# Shaping an antibody interface with PqqD

The target was coenzyme PQQ synthesis protein D (PqqD) from Bacillaceae.

Target sequence: MKMLSVDKLSMETTIVQSPGNIISDMDGETVMISIDNGKYYNLGTIGGHIWKSIKIPITINKLISKLTSEFDVEISECQQEVIPFLEQLLNENIIKIEKGL

Starting antibody Fv: VH: EVQLVESGGGLVQPGGSLRLSCAASGFTFSDDTMNWVRQAPGKGLEWVGEIFIEFLEYTTHYAESVKGRFTISRDDSKNSLYLQMNSLKTEDTAVYYCARGNIQIWKIEGAEDEDEPWGQGTTVTVSS VL: DIVMTQTPLSLSVTPGQPASISCKSSQSVLRLLGSTALNWVLQKPGQSPQRLIYEVSNRSSGVPDRFSGSGSGTDFTLKISRVEAEDVGVYYCMQTFRGLTFGQGTKLEIK

The predicted pose of the binder on its target:
């Protein structure tokens, strides 16, 4: 029997920023304060770009396509880096899965 | 704290089989690529292979020296990594370690250093 | 596969003197998201490997400041400003960009 989490990401999962975080741009890097978590995050330059790219809900498939069109990176390489990053943000509740009605 | 505990090593004859296990704790196991690494007596560290996360369909890659003989698997519900070794050769004699792979750790200010990824290993001896 | 090449393979150092180990990767190990997946691992006699330096230049917890890492692109260096007896062992550079591949190791001894 396969064990699938309802919270697991797939290429068709839609994600979006969670509200309520304080954002600052510092020399092209995105720094975030999560009041709910009591933590600071430095997402860096490309991590900050990803954060900004999910202000409007987007599927992971489209996010990966966008990133591979913008950067000199192969799709599999992009997935290997970006998916763990998104999983971490989801586990920290600073992004969320957009569920349908 | 991160812990990786390898087990299942032992003495086996050439041509035999053995299954190693790695119990993981202290991190979200299902988010990490996992690896097997070995060290033959008196030799350097050698990568054995990797297994990706579920998102990447648990894709595996192997060093040429073990391809076709070894199979890596994982059970995310048990936080466990496995190495099935078949058709063992004397050159497979080594201490076997599991290790976390290509982890993307984004800077969280004041965050702890990423924990030590190495356990004590489990010894496989392939000898007549 | 990414090949990691270390030089030298053996060092014999008088206590208190500096040591330097070079590591070259066959291709870039820079991740898309900006980290460089180059680490240094020390294996002391009879022990499991321990991470010494991660992401080129960051010392792991408990690592003395006489250890420093540097480099960019494909060329990386580990330096020990003053070698002590406890520093004996084998030093590996290790990339974690695609799989985990290691240099051949540099055995450090006290002469």
């Amino acid at each position: 029997m396969k064990m699938l989490s309802v919270d697991k990401l797939s290429m068709e999962t839609t994600i979006v920023q969670s509200p309520g975080n304080i954002i600052s741009d510092m020399d092209g890097e995105t720094v975030m304060i999560s009041i709910d978590n009591g933590k600071y995050y430095n997402l860096g330059t490309i991590g900050g770009h990803i954060w900004k790219s999910i202000k409007i809900p987007i599927t992971i498939n489209k996010l990966i396509s966008k990133l591979t069109s913008e950067f000199d990176v192969e799709i599999s390489e992009c997935q290997q880096e970006v998916i763990p990053f998104l999983e971490q943000l989801l586990n920290e509740n600073i992004i969320k899965i957009e569920k349908g009605l | 704290e991160v812990q990786l505990v390898e087990s299942g090593g032992g003495l086996v004859q050439p041509g035999g089989s053995l299954r190693l296990s790695c119990a993981a704790s202290g991190f979200t196991f299902s988010d990490d690529t996992m690896n097997w690494v070995r060290q033959a007596p008196g030799k350097g560290l050698e990568w054995v292979g990797e297994i990706f996360i579920e998102f990447l369909e648990y894709t595996t890659h192997y060093a040429e020296s073990v391809k076709g003989r070894f199979t890596i698997s994982r059970d995310d519900s048990k936080n466990s990594l496995y190495l099935q070794m078949n058709s063992l050769k004397t050159e497979d004699t080594a201490v076997y370690y599991c290790a976390r792979g290509n982890i993307q750790i984004w800077k969280i200010e004041g965050a702890e250093d990423e924990d030590e990824p190495w356990g004590q290993g489990t010894t496989v001896t392939v000898s007549s | 596969d990414i090949v990691m090449t270390q030089t030298p393979l053996s060092l014999s150092v008088t206590p208190g003197q500096p040591a330097s180990i070079s590591c070259k990767s066959s291709q870039s190990v820079l991740r898309l998201l900006g980290s460089t997946a180059l680490n240094w691992v020390l294996q002391k006699p009879g022990q499991s490997p321990q991470r010494l330096i991660y992401e080129v230049s960051n010392r792991s917890s408990g690592v003395p400041d006489r250890f420093s890492g540097s480099g960019s692109g494909t060329d990386f260096t580990l330096k020990i400003s003053r070698v002590e007896a406890e520093d004996v062992g084998v030093y590996y550079c290790m990339q974690t960009f695609r799989g985990l591949t290691f240099g051949q190791g540099t055995k450090l001894e006290i002469k």

All structures and binding changes described here were predicted by a computational model, and none was measured.

## The heavy chain's CDR-H1 and CDR-H2

Step 1 made the mutation HC F52->T in CDR-H2, where the phenylalanine rested against target Q80 (HC and LC are the antibody's heavy and light chains, each numbered sequentially). Predicted affinity was about the same as for the reference, the best design so far, which remained the starting Fv. Threonine only grazed target Q80. Elsewhere, HC W106 gained a hydrogen bond to target Q88, and LC F97 lost its packing against target E77. The HC F52 ring seemed dispensable.

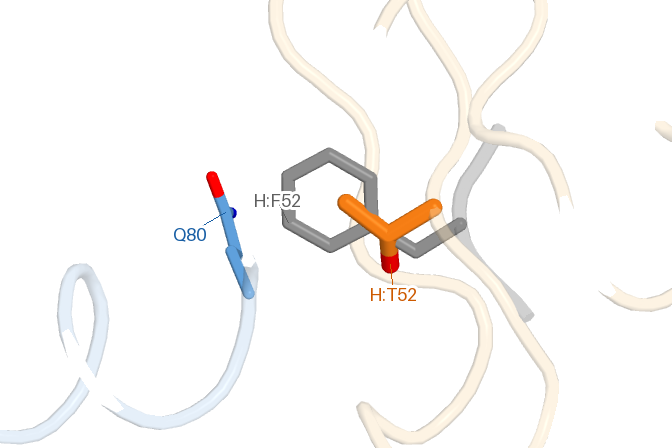
HC F52->T beside target Q80, with the old side chain in gray, the new one in orange and the target in blue. These views use one predicted model apiece and draw its polar contacts as dashes; the text follows the consensus of the predictions, so the two can differ.

Step 2, HC F55->L, replaced a ring nestled among target L9, S10, M11, I60 and I83. The mutation was predicted to be harmless but brought no gain, so it was not kept. Leucine reached all of those residues except I60, suggesting that a smaller hydrophobic side chain could cover enough of this patch.

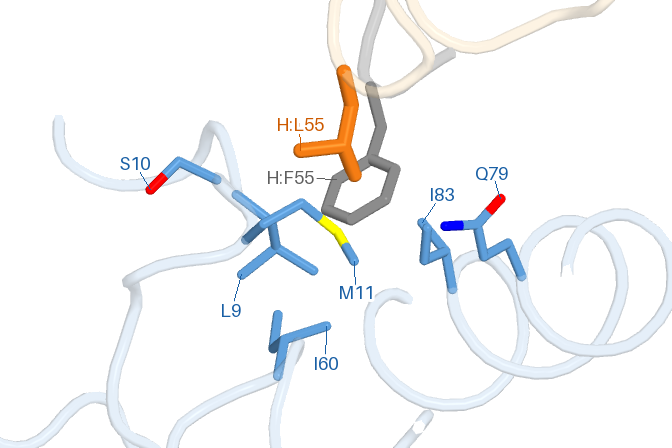
HC F55->L with target L9, S10, M11, I60 and I83.

In CDR-H1, step 3 tried HC S30->Q on a serine that hydrogen-bonded to target K8. Predicted affinity held steady, and the reference stayed. Glutamine found no lasting contact, but HC E54 formed a salt bridge with target K8 and HC I105 met target P84, perhaps offsetting the lost bond.

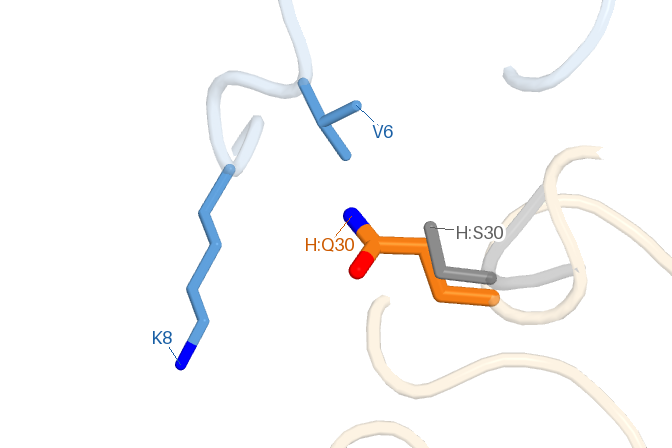
HC S30->Q near target V6 and K8.

## The light chain beside target E77 and E81

Step 4 was LC R31->L in CDR-L1, where the arginine lay against target E81. Predicted affinity decreased, and arginine stayed. The variant could not be placed reliably on the target, so its contacts offered no explanation. A positive side chain may simply suit this acidic surface better.

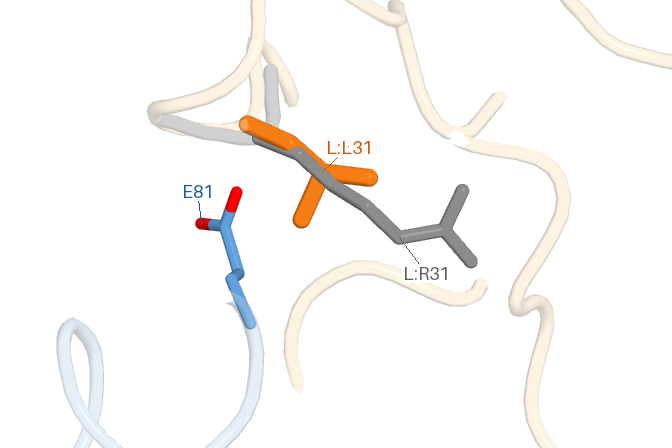
LC R31->L beside target E81.

Step 5, LC F97->N, changed a CDR-L3 ring that leaned on target E77. The result was a predicted loss, and the mutation was dropped. This pose was also too uncertain to interpret. Since step 1 had lost the same contact without penalty, the ring may have had another role, such as supporting nearby loops.

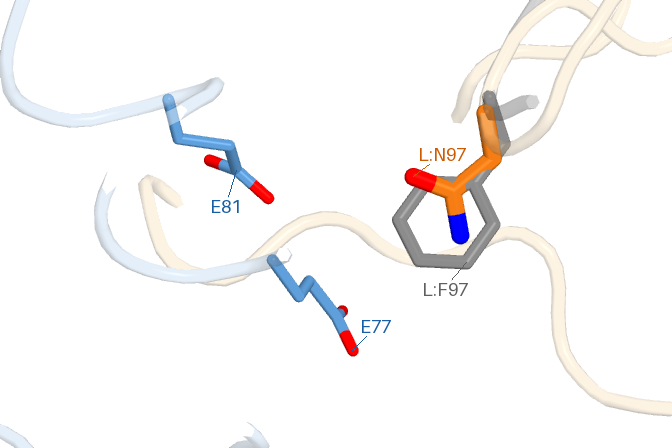
LC F97->N with target E77 and E81.

## Heavy chain loops along the target helix

Step 6 shortened an acidic CDR-H2 side chain with HC E54->D. The glutamate had only brushed target K8. This was predicted to be harmful and was not kept. Aspartate sat loosely near target S76 and Q79, while neighboring HC F55 lost contact with target L9, S10 and I60. The cost probably came from dislodging that neighbor.

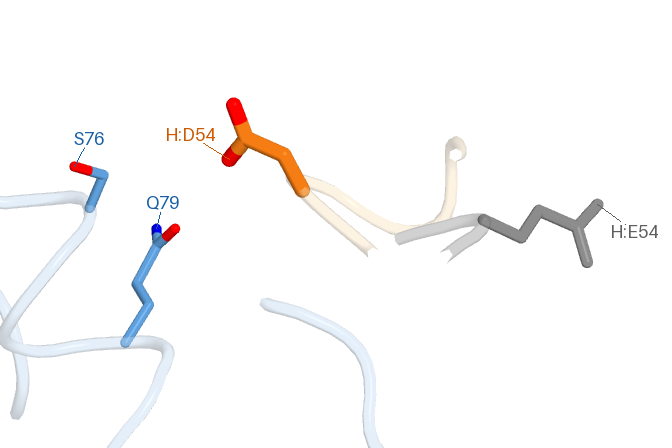
HC E54->D near target S76 and Q79, with the old binder overlaid on the new pose.

Step 7 introduced HC I105->F in CDR-H3, where isoleucine made only glancing contact with target Q88. Predicted affinity increased, and this variant became the reference. Phenylalanine settled against target E81 and P84, its broad ring apparently reaching helix surface that isoleucine covered poorly. HC E54 also gained a salt bridge with target K8, and HC D31 stopped pressing against the like-charged target E87, either of which may have contributed.

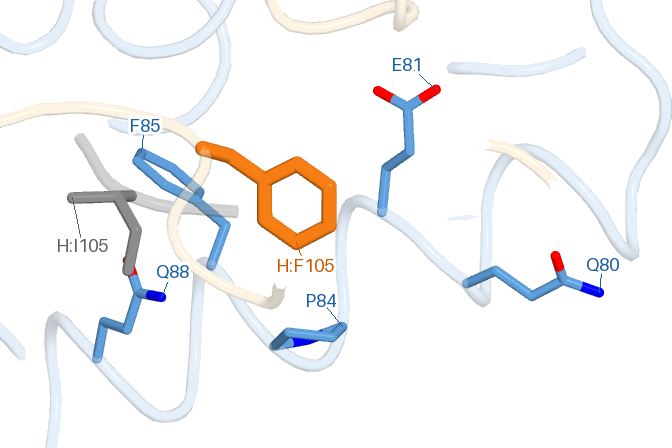
HC I105->F with target E81, P84, F85 and Q88.

## CDR-L1 and the target strand

Step 8 was LC L32->F. In the reference, this leucine touched target F71, and its backbone hydrogen-bonded to target E81. A large predicted gain followed, and the mutation joined HC I105->F in the reference. Phenylalanine preserved the backbone bond and contacted target I46, F71, V73 and V82, probably filling this hydrophobic pocket more completely. Meanwhile, target K8 traded its salt bridge with HC E54 for a hydrogen bond with HC S30.

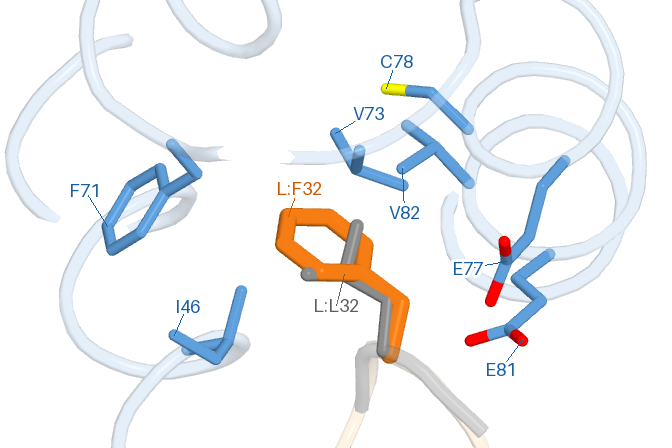
LC L32->F among target I46, F71, V73, E81 and V82.

Step 9, HC E109->L, altered a CDR-H3 glutamate that scarcely reached Y40 on the target strand. Predicted affinity changed little, so glutamate remained. Leucine lay against target Y40 and made a backbone-to-backbone hydrogen bond with it, and HC E54 regained its salt bridge with target K8. The contacts did not explain why these additions brought no benefit.

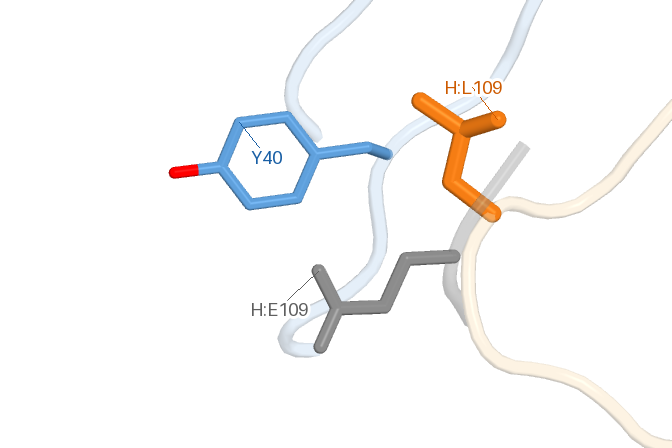
HC E109->L beside target Y40.

Back in CDR-L1, step 10 made LC L33->G. The leucine fitted against target I46, E81 and F85, with a backbone hydrogen bond to E81. Predicted affinity decreased sharply, and the reference stood. Glycine retained only the backbone bond, which pointed to side-chain packing as the important contribution, although added loop flexibility could also have hurt.

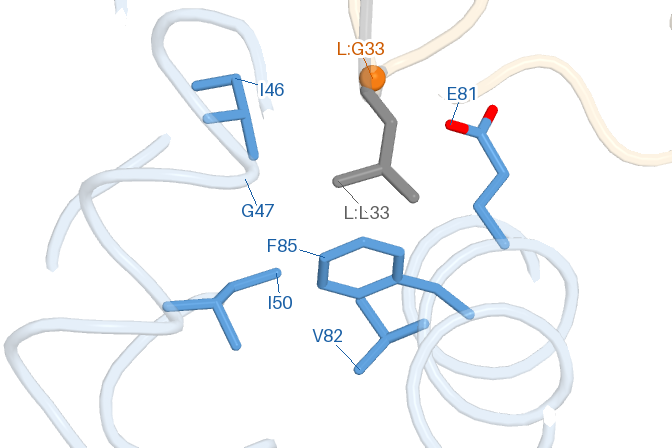
LC L33->G with target I46, E81 and F85.

## Aromatic side chains of the heavy chain

Step 11, HC F55->Y, added a hydroxyl to the ring lying among target L9, S10, M11, I60 and I83. It produced a predicted loss and was set aside. Tyrosine hydrogen-bonded to the backbone of target S10 but gave up target L9 and I60. Leucine had lost I60 without penalty, so the likelier costs were losing L9 or bringing a polar group into a greasy patch.

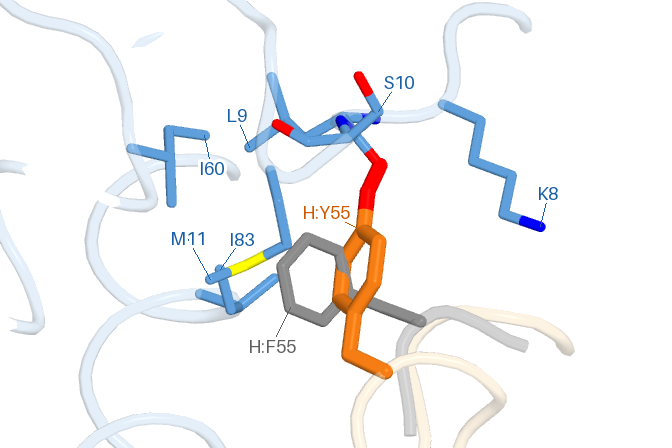
HC F55->Y with target L9, S10, M11, I60 and I83.

Step 12 made HC W106->V in CDR-H3, replacing a tryptophan that contacted target Y41, Q88 and E92. This was predicted to be helpful and was carried into the reference. Valine touched target Y41, F85, Q88 and L89, and its backbone hydrogen-bonded to Q88, though HC S30 lost its bond to target K8. The compact side chain probably let the loop sit closer to the helix's hydrophobic residues.

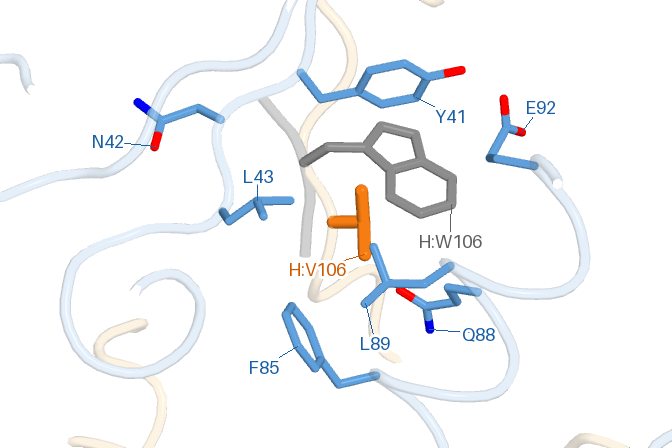
HC W106->V with target Y41, F85, Q88, L89 and E92.

## Hydrophobic positions in CDR-H2 and CDR-L1

Step 13 applied HC F55->L to the updated reference, where the ring still contacted target L9, S10, M11, I60 and I83. Predicted affinity was essentially unchanged, and phenylalanine stayed. As in step 2, leucine lost only target I60, reinforcing the idea that this contact was optional.

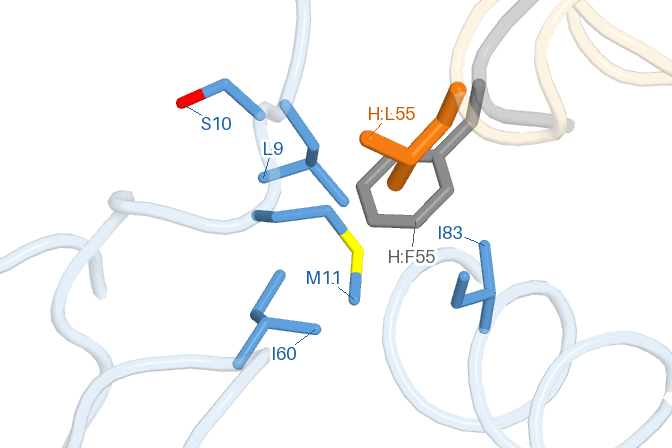
HC F55->L among target L9, S10, M11, I60 and I83.

Step 14, LC L33->N, put a polar side chain of similar size where leucine met target I46, E81 and F85. The predicted loss was large, and leucine was retained. Like glycine, asparagine kept only the backbone bond to target E81. LC F32 gained packing against that glutamate, but HC F105 lost target P84, and both HC I103 and HC F105 lost backbone bonds to target Q88. Together with step 10, this suggested that the site needed nonpolar bulk.

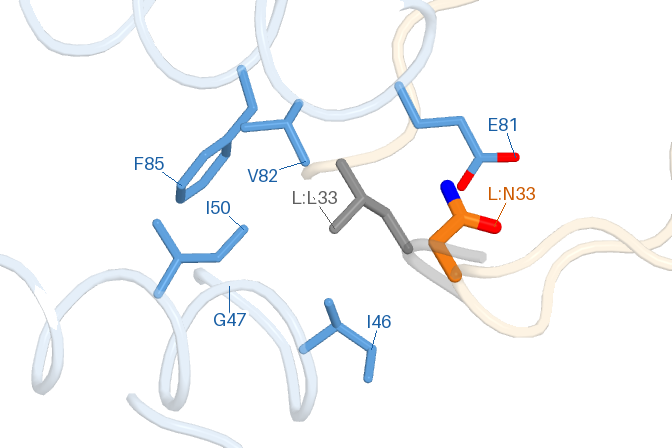
LC L33->N with target I46, E81 and F85.

Step 15 tried HC I53->L, at a CDR-H2 residue that skimmed target I83 and E87. The mutation was predicted to be neutral and was not adopted. Leucine only brushed target E87, consistent with a peripheral position where either shape would do.

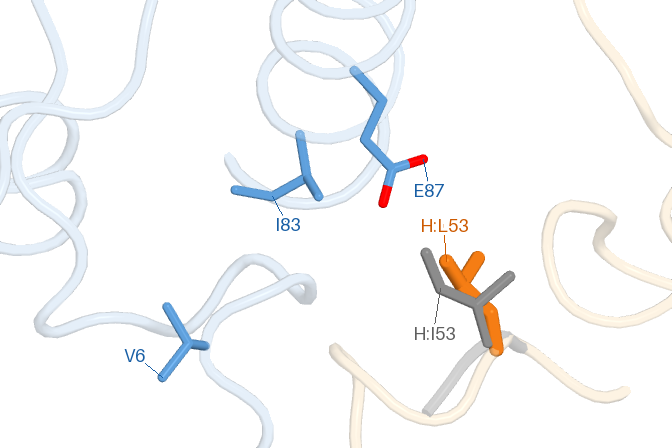
HC I53->L near target V6, I83 and E87.

## The whole interface

The best design came from step 12 and combined HC I105->F, LC L32->F and HC W106->V. Its interface was modelled with confidence, and its predicted affinity was far above that of the start.

Final Fv: VH: EVQLVESGGGLVQPGGSLRLSCAASGFTFSDDTMNWVRQAPGKGLEWVGEIFIEFLEYTTHYAESVKGRFTISRDDSKNSLYLQMNSLKTEDTAVYYCARGNIQFVKIEGAEDEDEPWGQGTTVTVSS VL: DIVMTQTPLSLSVTPGQPASISCKSSQSVLRFLGSTALNWVLQKPGQSPQRLIYEVSNRSSGVPDRFSGSGSGTDFTLKISRVEAEDVGVYYCMQTFRGLTFGQGTKLEIK

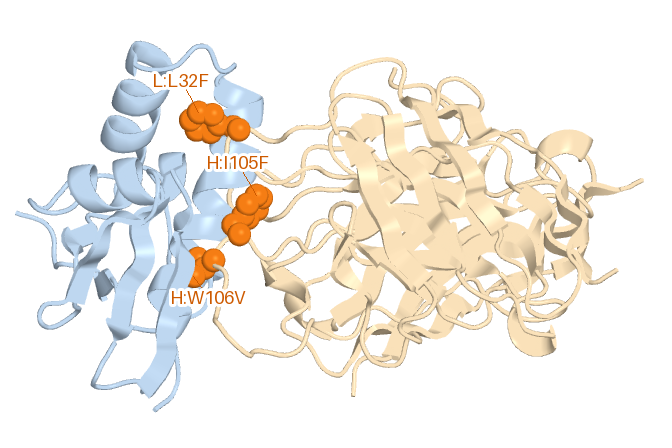
The final complex, with the target in pale blue, the binder in pale orange and side chains that differ from the start as orange spheres.

## What PqqD wanted from a binder

The predictions favored well-fitted hydrophobic side chains, most strongly in CDR-L1. LC position 32 did best with a phenylalanine reaching target I46, F71, V73 and V82, and LC position 33 with a leucine against target I46, E81 and F85. In CDR-H3, they favored an aromatic ring at HC 105 and a compact valine at HC 106, supported by the loop's backbone hydrogen bonds to target Q88, Y40 and N42. HC 55 accepted either phenylalanine or leucine on the patch around target L9, M11 and I83.

The predictions also favored keeping LC R31, LC F97 and HC E54, though each was compared with only one alternative. HC positions 30, 52, 53 and 109 tolerated the mutations tried. The choices to avoid were tyrosine at HC 55, whose new hydrogen bond came with less packing, and above all glycine or asparagine at LC 33.